Nanobody design against a tortoise yippee-like protein

The target is a yippee-like protein from the tortoise family, Testudinidae, and the sequence used may be a single domain of it. Its binding site combines strands, which carry charged residues alongside valines and a tryptophan, with neighbouring loops that contribute leucines and polar residues.

Target sequence: MVRLSKPKTFQAYLDNCHRRYSCVHCRAHLANHDDLISKSFQGSQGRAYLFNSVVNVGCGPAEERVLLTGLHAVSDIHCESCKTTLGWKYEQAFESSQKYKEGKYIIELSHMIKDNGWD

Starting nanobody: QVQLVESGGGLVQPGGSLRLSCVDSRSLISINIMNWYRQAPGKERELVAALTPDGRTYYADSVKGRFTISRDNAKNTVYLQMRDLKPEDTAVYYCNLQPPWSPRLGPWGQGTQVTVSS

Predicted starting complex, target first:
Amino acid sequence: MVRLSKPKTFQAYLDNCHRRYSCVHCRAHLANHDDLISKSFQGSQGRAYLFNSVVNVGCGPAEERVLLTGLHAVSDIHCESCKTTLGWKYEQAFESSQKYKEGKYIIELSHMIKDNGWD
Amino acid sequence: QVQLVESGGGLVQPGGSLRLSCVDSRSLISINIMNWYRQAPGKERELVAALTPDGRTYYADSVKGRFTISRDNAKNTVYLQMRDLKPEDTAVYYCNLQPPWSPRLGPWGQGTQVTVSS
Repeated sequence: MVRLSKPKTFQAYLDNCHRRYSCVHCRAHLANHDDLISKSFQGSQGRAYLFNSVVNVGCGPAEERVLLTGLHAVSDIHCESCKTTLGWKYEQAFESSQKYKEGKYIIELSHMIKDNGWD
Repeated sequence: QVQLVESGGGLVQPGGSLRLSCVDSRSLISINIMNWYRQAPGKERELVAALTPDGRTYYADSVKGRFTISRDNAKNTVYLQMRDLKPEDTAVYYCNLQPPWSPRLGPWGQGTQVTVSS
């Protein structure tokens, strides 16, 4: 159990993660591929991925927003280390068919890179 | 650059009416969800009304039956007709353009102030 230098750039590390996503801007760890739920989402700048959980992510206030799939409450999310915009978190879905998204995070592909353990 | 410019606010007595306008310089209102939000001093911004490209509407419970959202695509304008105004409707009102596939909202304008006071 040896730790290198004390200077750190973000709060949490996914050090024992087979496949990891990191912030494209500052390389903070964001998500484990094992937490990926779906690749079938769309953001403002292309495709977006739905994750069960993330790290090093801060949330703005929840707001109600209307989607074609009905009313949702969402929070914008950002990288906690460098403050760049990442996507959003589904706080509540008011249609029963959309409840599977509650508590889950969307990160836009343009804001993340794959590092560690990828082929 | 898309710019949304709100207008039509003012001072009105309780029970009065105002019609807010939001002009979209890039003609994108027909393909996006158009929203009205409001923010009162010391409160978080809240969704008031929305209009989808296919004509469906949403209204917050606090304004149902009193407010009507509509659009005129030829004029690139979205309207919020407000009737039976109450002091709790006092706020800065903002319109915002939202792509139909994403909850991401566009940039905010300066808004238009509505004040309901006797």

Residues are numbered sequentially along each chain, not by an antibody scheme. All structures here are computed, and every statement about binding is a prediction drawn from a modelled interface, not a measurement.

At the outset, the nanobody's framework meets target E63 and E64, CDR2 lies against target V66, L68 and L71, and CDR3 reaches target Q42, R65, L67 and W88. Each candidate edits the reference, the best nanobody so far, and is compared with it.

The first candidate combines T52->R in CDR2, where the threonine packs on target L68, with L105->Y in CDR3, where the leucine rests on target R65. It scores below the reference. No reliable pose emerges, so the new contacts are unknown. Either larger side chain might crowd the interface.

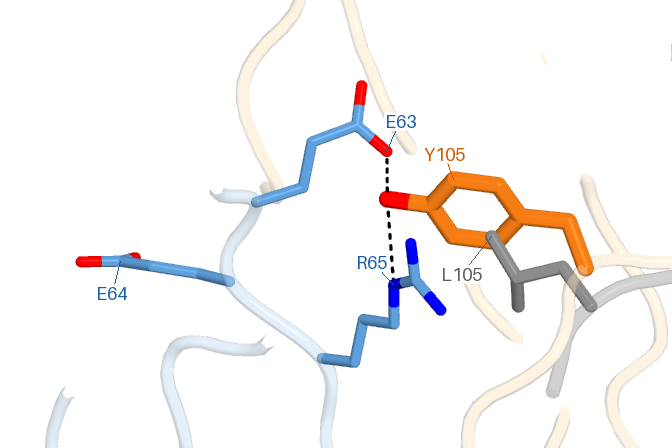
The L105->Y edit near target E63, E64 and R65, with the old side chain in gray, the new one in orange and target residues in blue. Here and below, any dashes link polar atoms that lie close in one sampled model; the description keeps to bonds found in a majority of the models.

Next come W101->Y and S102->A in CDR3. The tryptophan lies against target Q42, while the serine grazes target Q42 to S44, L67 and W88. The modelled interface is essentially unchanged, and neither edit is kept. The tyrosine retains the contact with Q42, and the alanine settles against G43 and W88, apparently to little effect.

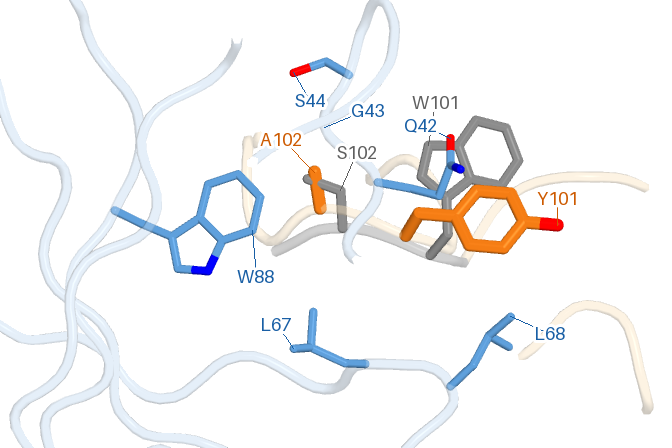
The W101->Y and S102->A edits beside target Q42, G43, L67 and W88.

W101->Y is then tried alone, again replacing the ring that touches target Q42. This candidate scores level with the reference and is set aside. The tyrosine reaches target L68 as well as Q42, and binder P100 gains a backbone hydrogen bond with L68. Either aromatic ring seems adequate here.

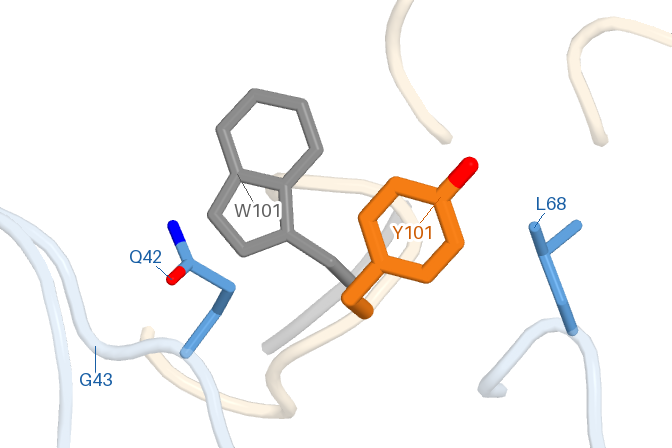
The W101->Y edit beside target Q42, G43 and L68.

N32->S changes a CDR1 residue with no lasting target contact, and the accompanying L105->P replaces the leucine on target R65. The pair is expected to hurt binding. Its pose is too uncertain to interpret, although proline could plausibly distort the end of CDR3.

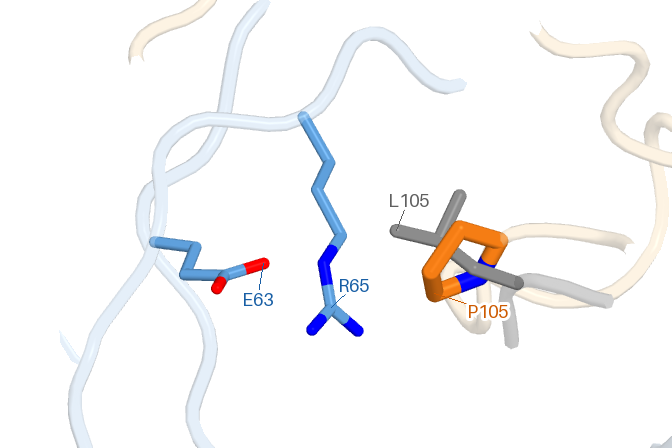
The L105->P edit near target E63 and R65.

Q98->S shortens a CDR3 glutamine that hydrogen bonds to the backbone of target V66. The modelled interface improves, and this candidate becomes the reference. The serine only brushes V66, but binder P100 gains the backbone hydrogen bond with target L68, and binder R104 packs on target S44. That hydrogen bond also appeared with W101->Y without benefit, so the gain may come more generally from giving the loop room to settle.

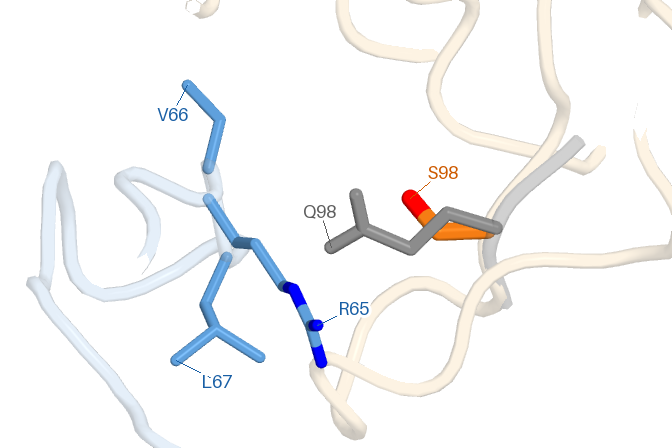
The Q98->S edit beside target R65, V66 and L67.

The following candidate pairs R56->H, at a CDR2 arginine hydrogen bonded to the backbone of target L68, with L105->R, at the leucine against target R65. It scores below the reference. The histidine makes no stable contact, and the new arginine brings its positive charge close to R65. Binder R45 also loses its salt bridge with target E63, and binder R104 a hydrogen bond to target S44. Repulsion is a plausible cause, but the edits cannot be separated.

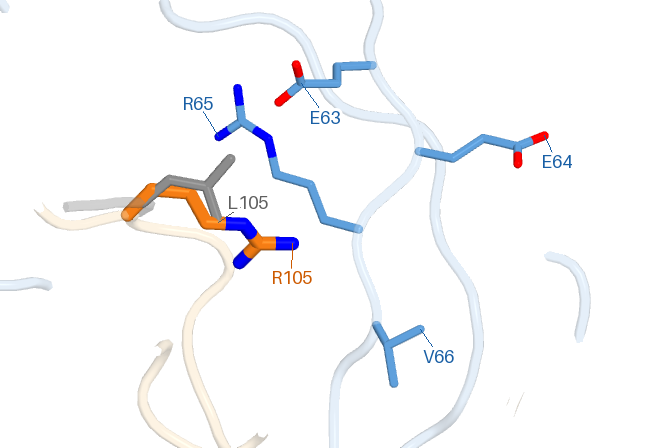
The L105->R edit near target E63, E64, R65 and V66.

S102->V replaces the serine that skims target Q42, G43, L67 and W88. This edit is expected to help and is carried forward. The valine packs against Q42, G43 and W88. Its branched, nonpolar side chain probably fills a space beside the tryptophan that serine and alanine are too small to occupy fully.

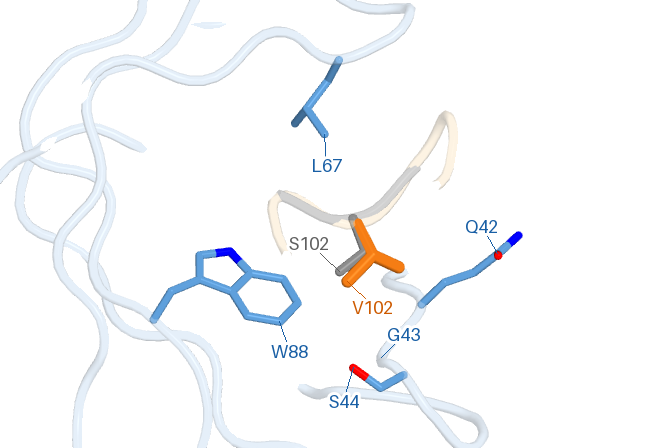
The S102->V edit among target Q42, G43, L67 and W88.

P99->K and P103->A remove prolines from CDR3. P99 has only glancing contact with target L67, whereas P103 hydrogen bonds through its backbone to target R65 and packs on R65, L67, V74 and W88. The candidate scores above the reference and replaces it. The lysine hydrogen bonds to the backbone of target S44, and the alanine keeps the proline's contacts except the packing on R65. Binder R104 gains contact with target T85, although binder T52 leaves target L68 and binder R45 approaches the like-charged R65. The new bond, a less constrained loop, or both may be responsible.

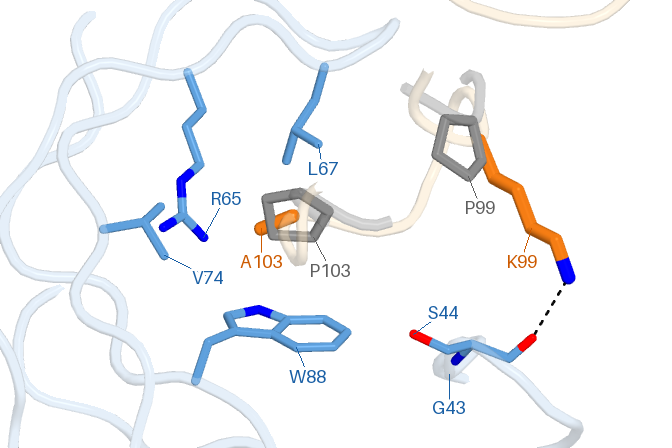
The P99->K and P103->A edits near target S44, R65, L67, V74 and W88.

In CDR2, D54->N removes the charge from a residue that scarcely reaches target L68. The modelled interface neither improves nor deteriorates, and the reference stays. The asparagine is just as peripheral, which suggests that this charge matters little.

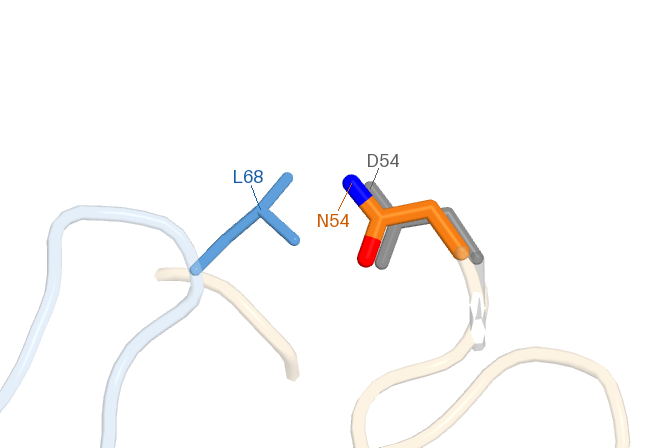
The D54->N edit near target L68.

D54->E lengthens the same residue at the edge of target L68, while L105->P again replaces the leucine on target R65. Together they are expected to hurt. The glutamate remains marginal and the proline still touches R65, but binder Y37 loses its hydrogen bond to the backbone of target E64, and binder R104 leaves target T85. Since position 54 tolerated asparagine, the proline is the likelier cause, though it is never tested alone.

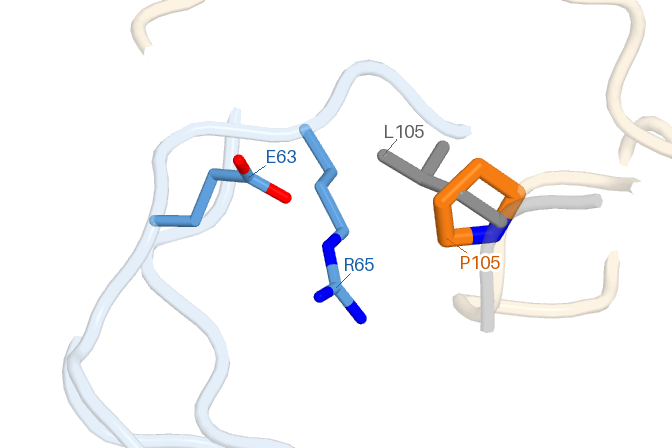
The L105->P edit beside target E63 and R65.

V102->S and A103->P restore two starting residues, replacing the valine on target Q42, G43 and W88 and the alanine on target R65, L67, V74 and W88. The modelled interface deteriorates sharply. The serine makes only faint contacts, and although the proline packs on R65 again, binder W101 loses target T69 and binder R104 loses target T85. K99 is still present, so it evidently cannot sustain the earlier gains by itself.

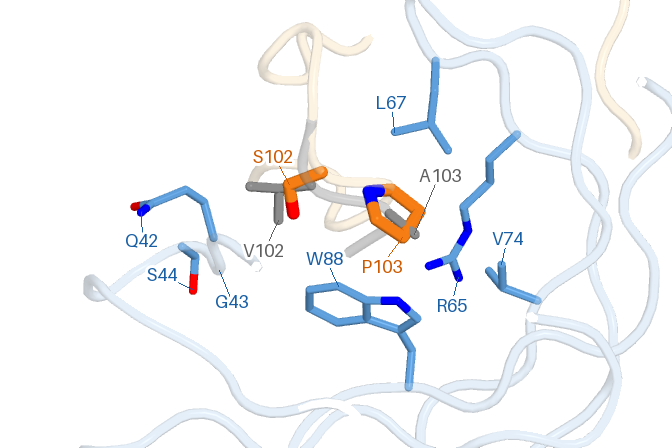
The V102->S and A103->P edits among target Q42, G43, R65, L67, V74 and W88.

Another candidate joins P53->A, at a CDR2 proline in slight contact with target L68, to A103->L, at the alanine nestled against target L67, V74 and W88. It scores far below the reference. A53 has no consistent contact, while the leucine extends its packing to target R65, H72 and Y90, and binder E44 meets target P61. More contact need not mean a better fit: the leucine may be too large for this recess, though losing P53 could also alter CDR2.

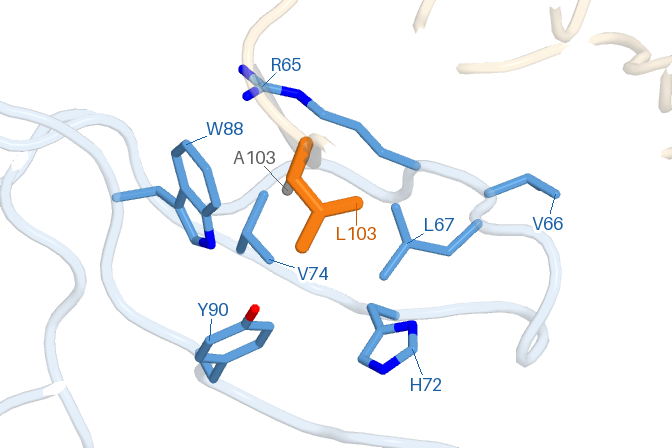
The A103->L edit among target R65, L67, H72, V74, W88 and Y90.

R56->K replaces the arginine bonded to the backbone of target L68, and W101->Y replaces a tryptophan that now packs on target Q42, L68 and T69. The combination is expected to help and becomes the reference. The lysine holds no steady contact, the tyrosine keeps the tryptophan's partners, and binder T52 returns to L68. These contacts explain little. W101->Y was neutral in the starting design, so the gain could reflect either the lysine or the tyrosine's changed surroundings.

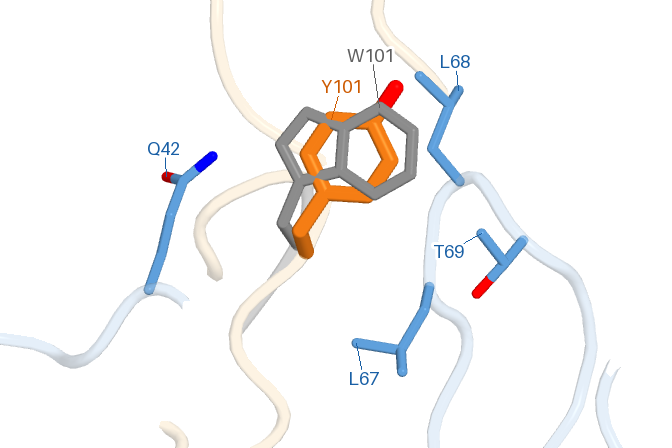
The W101->Y edit beside target Q42, L67, L68 and T69.

P100->Y alters the CDR3 proline that packs on target L68 and shares a backbone hydrogen bond with it. The edit is expected to hurt considerably. The tyrosine preserves both interactions, but binder K99 loses its bond to target S44 and binder Y101 slips off L68. The proline probably holds the loop in a shape that positions its neighbours.

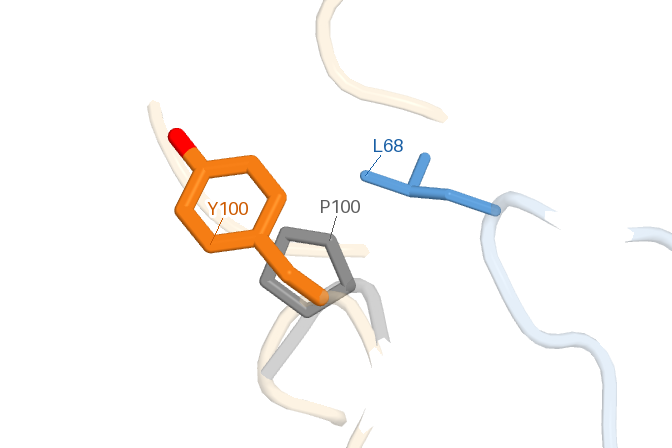
The P100->Y edit beside target L68.

S98->L puts a larger, nonpolar side chain where the serine lightly touches target V66. This candidate falls far below the reference. The leucine merely grazes target R65, V66 and L67. Binder I33 gains contact with target L68, but binder P100 loses its backbone bond to that residue and binder Y101 leaves target T69. The added bulk seems to displace the loop.

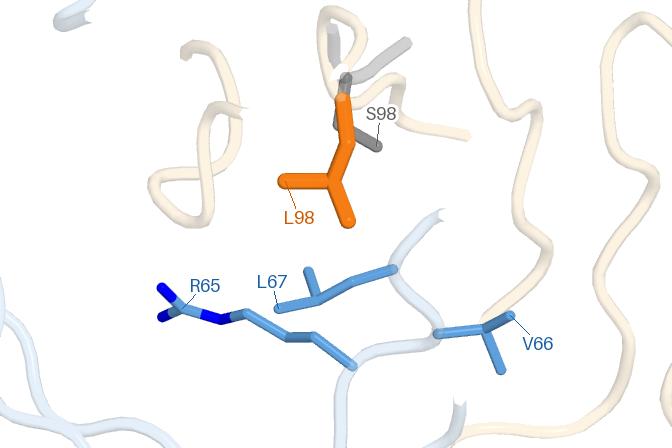
The S98->L edit beside target R65, V66 and L67.

T52->L replaces the threonine on target L68, and A103->D introduces a charge at the alanine against target L67, V74 and W88. The modelled interface deteriorates markedly. The leucine packs on target V66 instead, while the aspartate hydrogen bonds to target Y90 but loses V74. Binder I33 and Y37 also lose their packing on target V66 and E63, respectively. Burying a carboxylate among nonpolar residues probably costs more than the new bond repays, although T52->L may contribute.

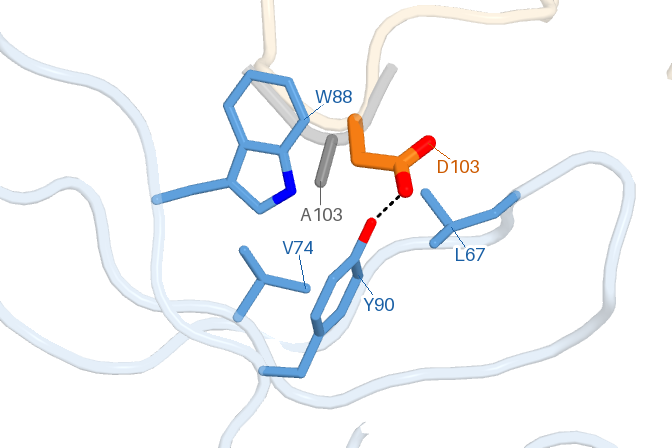
The A103->D edit among target L67, V74, W88 and Y90.

With S98->F, an aromatic ring replaces the serine at the margin of target V66. The candidate scores well below the reference. The ring packs on target R65, and binder R104 gains a hydrogen bond to target S44, but the backbone bond between binder P100 and target L68 disappears again, as does the packing of binder Y37 on target E63. Serine has outscored glutamine, leucine and phenylalanine here, which suggests that space is limited.

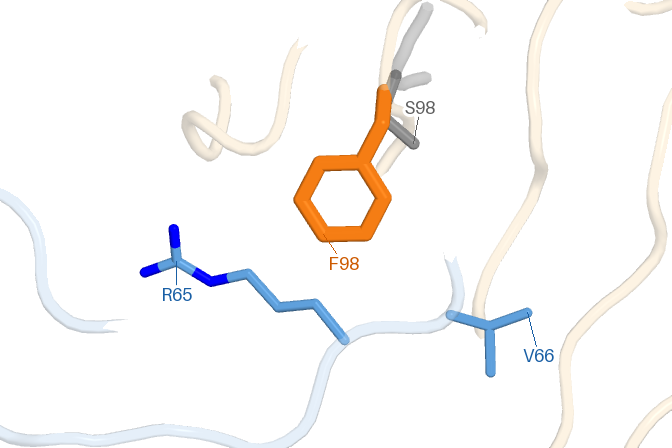
The S98->F edit beside target R65 and V66.

Y101->L removes the ring lying against target Q42, L68 and T69. The edit is expected to make little difference and is not adopted. The leucine touches these residues only lightly, and binder T52 loses target L68, so close aromatic packing at position 101 appears dispensable.

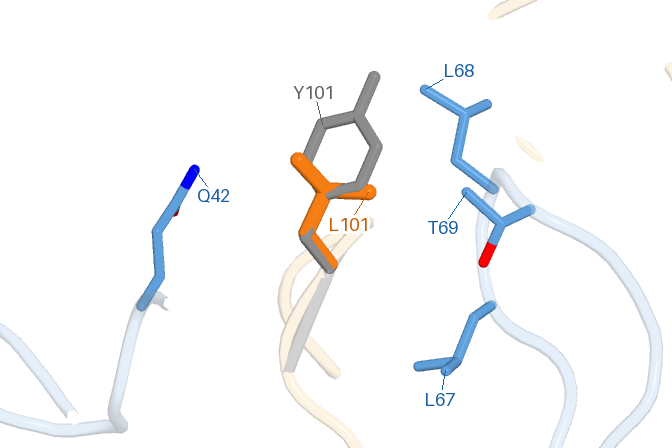
The Y101->L edit near target Q42, L67, L68 and T69.

The best design overall carries R56->K, Q98->S, P99->K, W101->Y, S102->V and P103->A. It scores far above the starting nanobody, and its interface is predicted with confidence.

Final nanobody: QVQLVESGGGLVQPGGSLRLSCVDSRSLISINIMNWYRQAPGKERELVAALTPDGKTYYADSVKGRFTISRDNAKNTVYLQMRDLKPEDTAVYYCNLSKPYVARLGPWGQGTQVTVSS

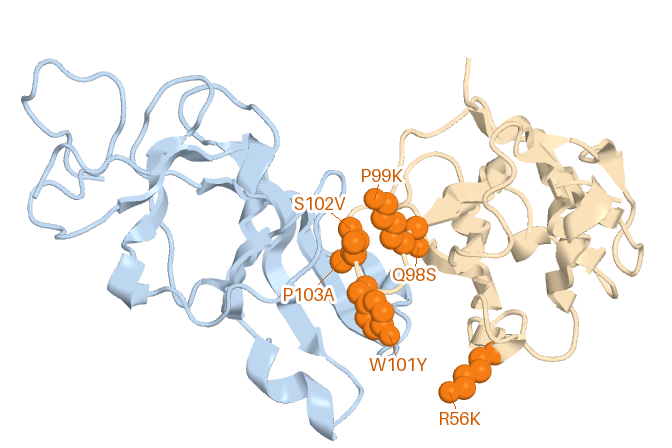
The final complex, with the target in pale blue, the binder in pale orange and side chains that differ from the start as orange spheres.

The predictions favor a binder that fits closely along target E63 to L68 and against target W88. Outside CDR3, binder Y37, R45, L47 and Y58 engage target E63 and E64 through hydrogen bonds, a salt bridge and packing, while binder I33, A50 and T52 cover target V66 to L68. Most of these positions are never varied, so their roles are inferred from the models alone.

Within CDR3, the predictions favor a small residue at 98, proline at 100 and a compact nonpolar residue such as valine at 102. They also support, though only from paired edits, lysine at 99 reaching target S44, alanine at 103 against target L67, V74 and W88, and leucine at 105 on target R65. Binder R104 rests on W88 and forms a salt bridge with target D76, while position 101 accepts tryptophan, tyrosine or leucine. The changes to avoid are bulk at 98, loss of the proline at 100 and, more tentatively, bulk or negative charge at 103 and tyrosine, proline or arginine at 105.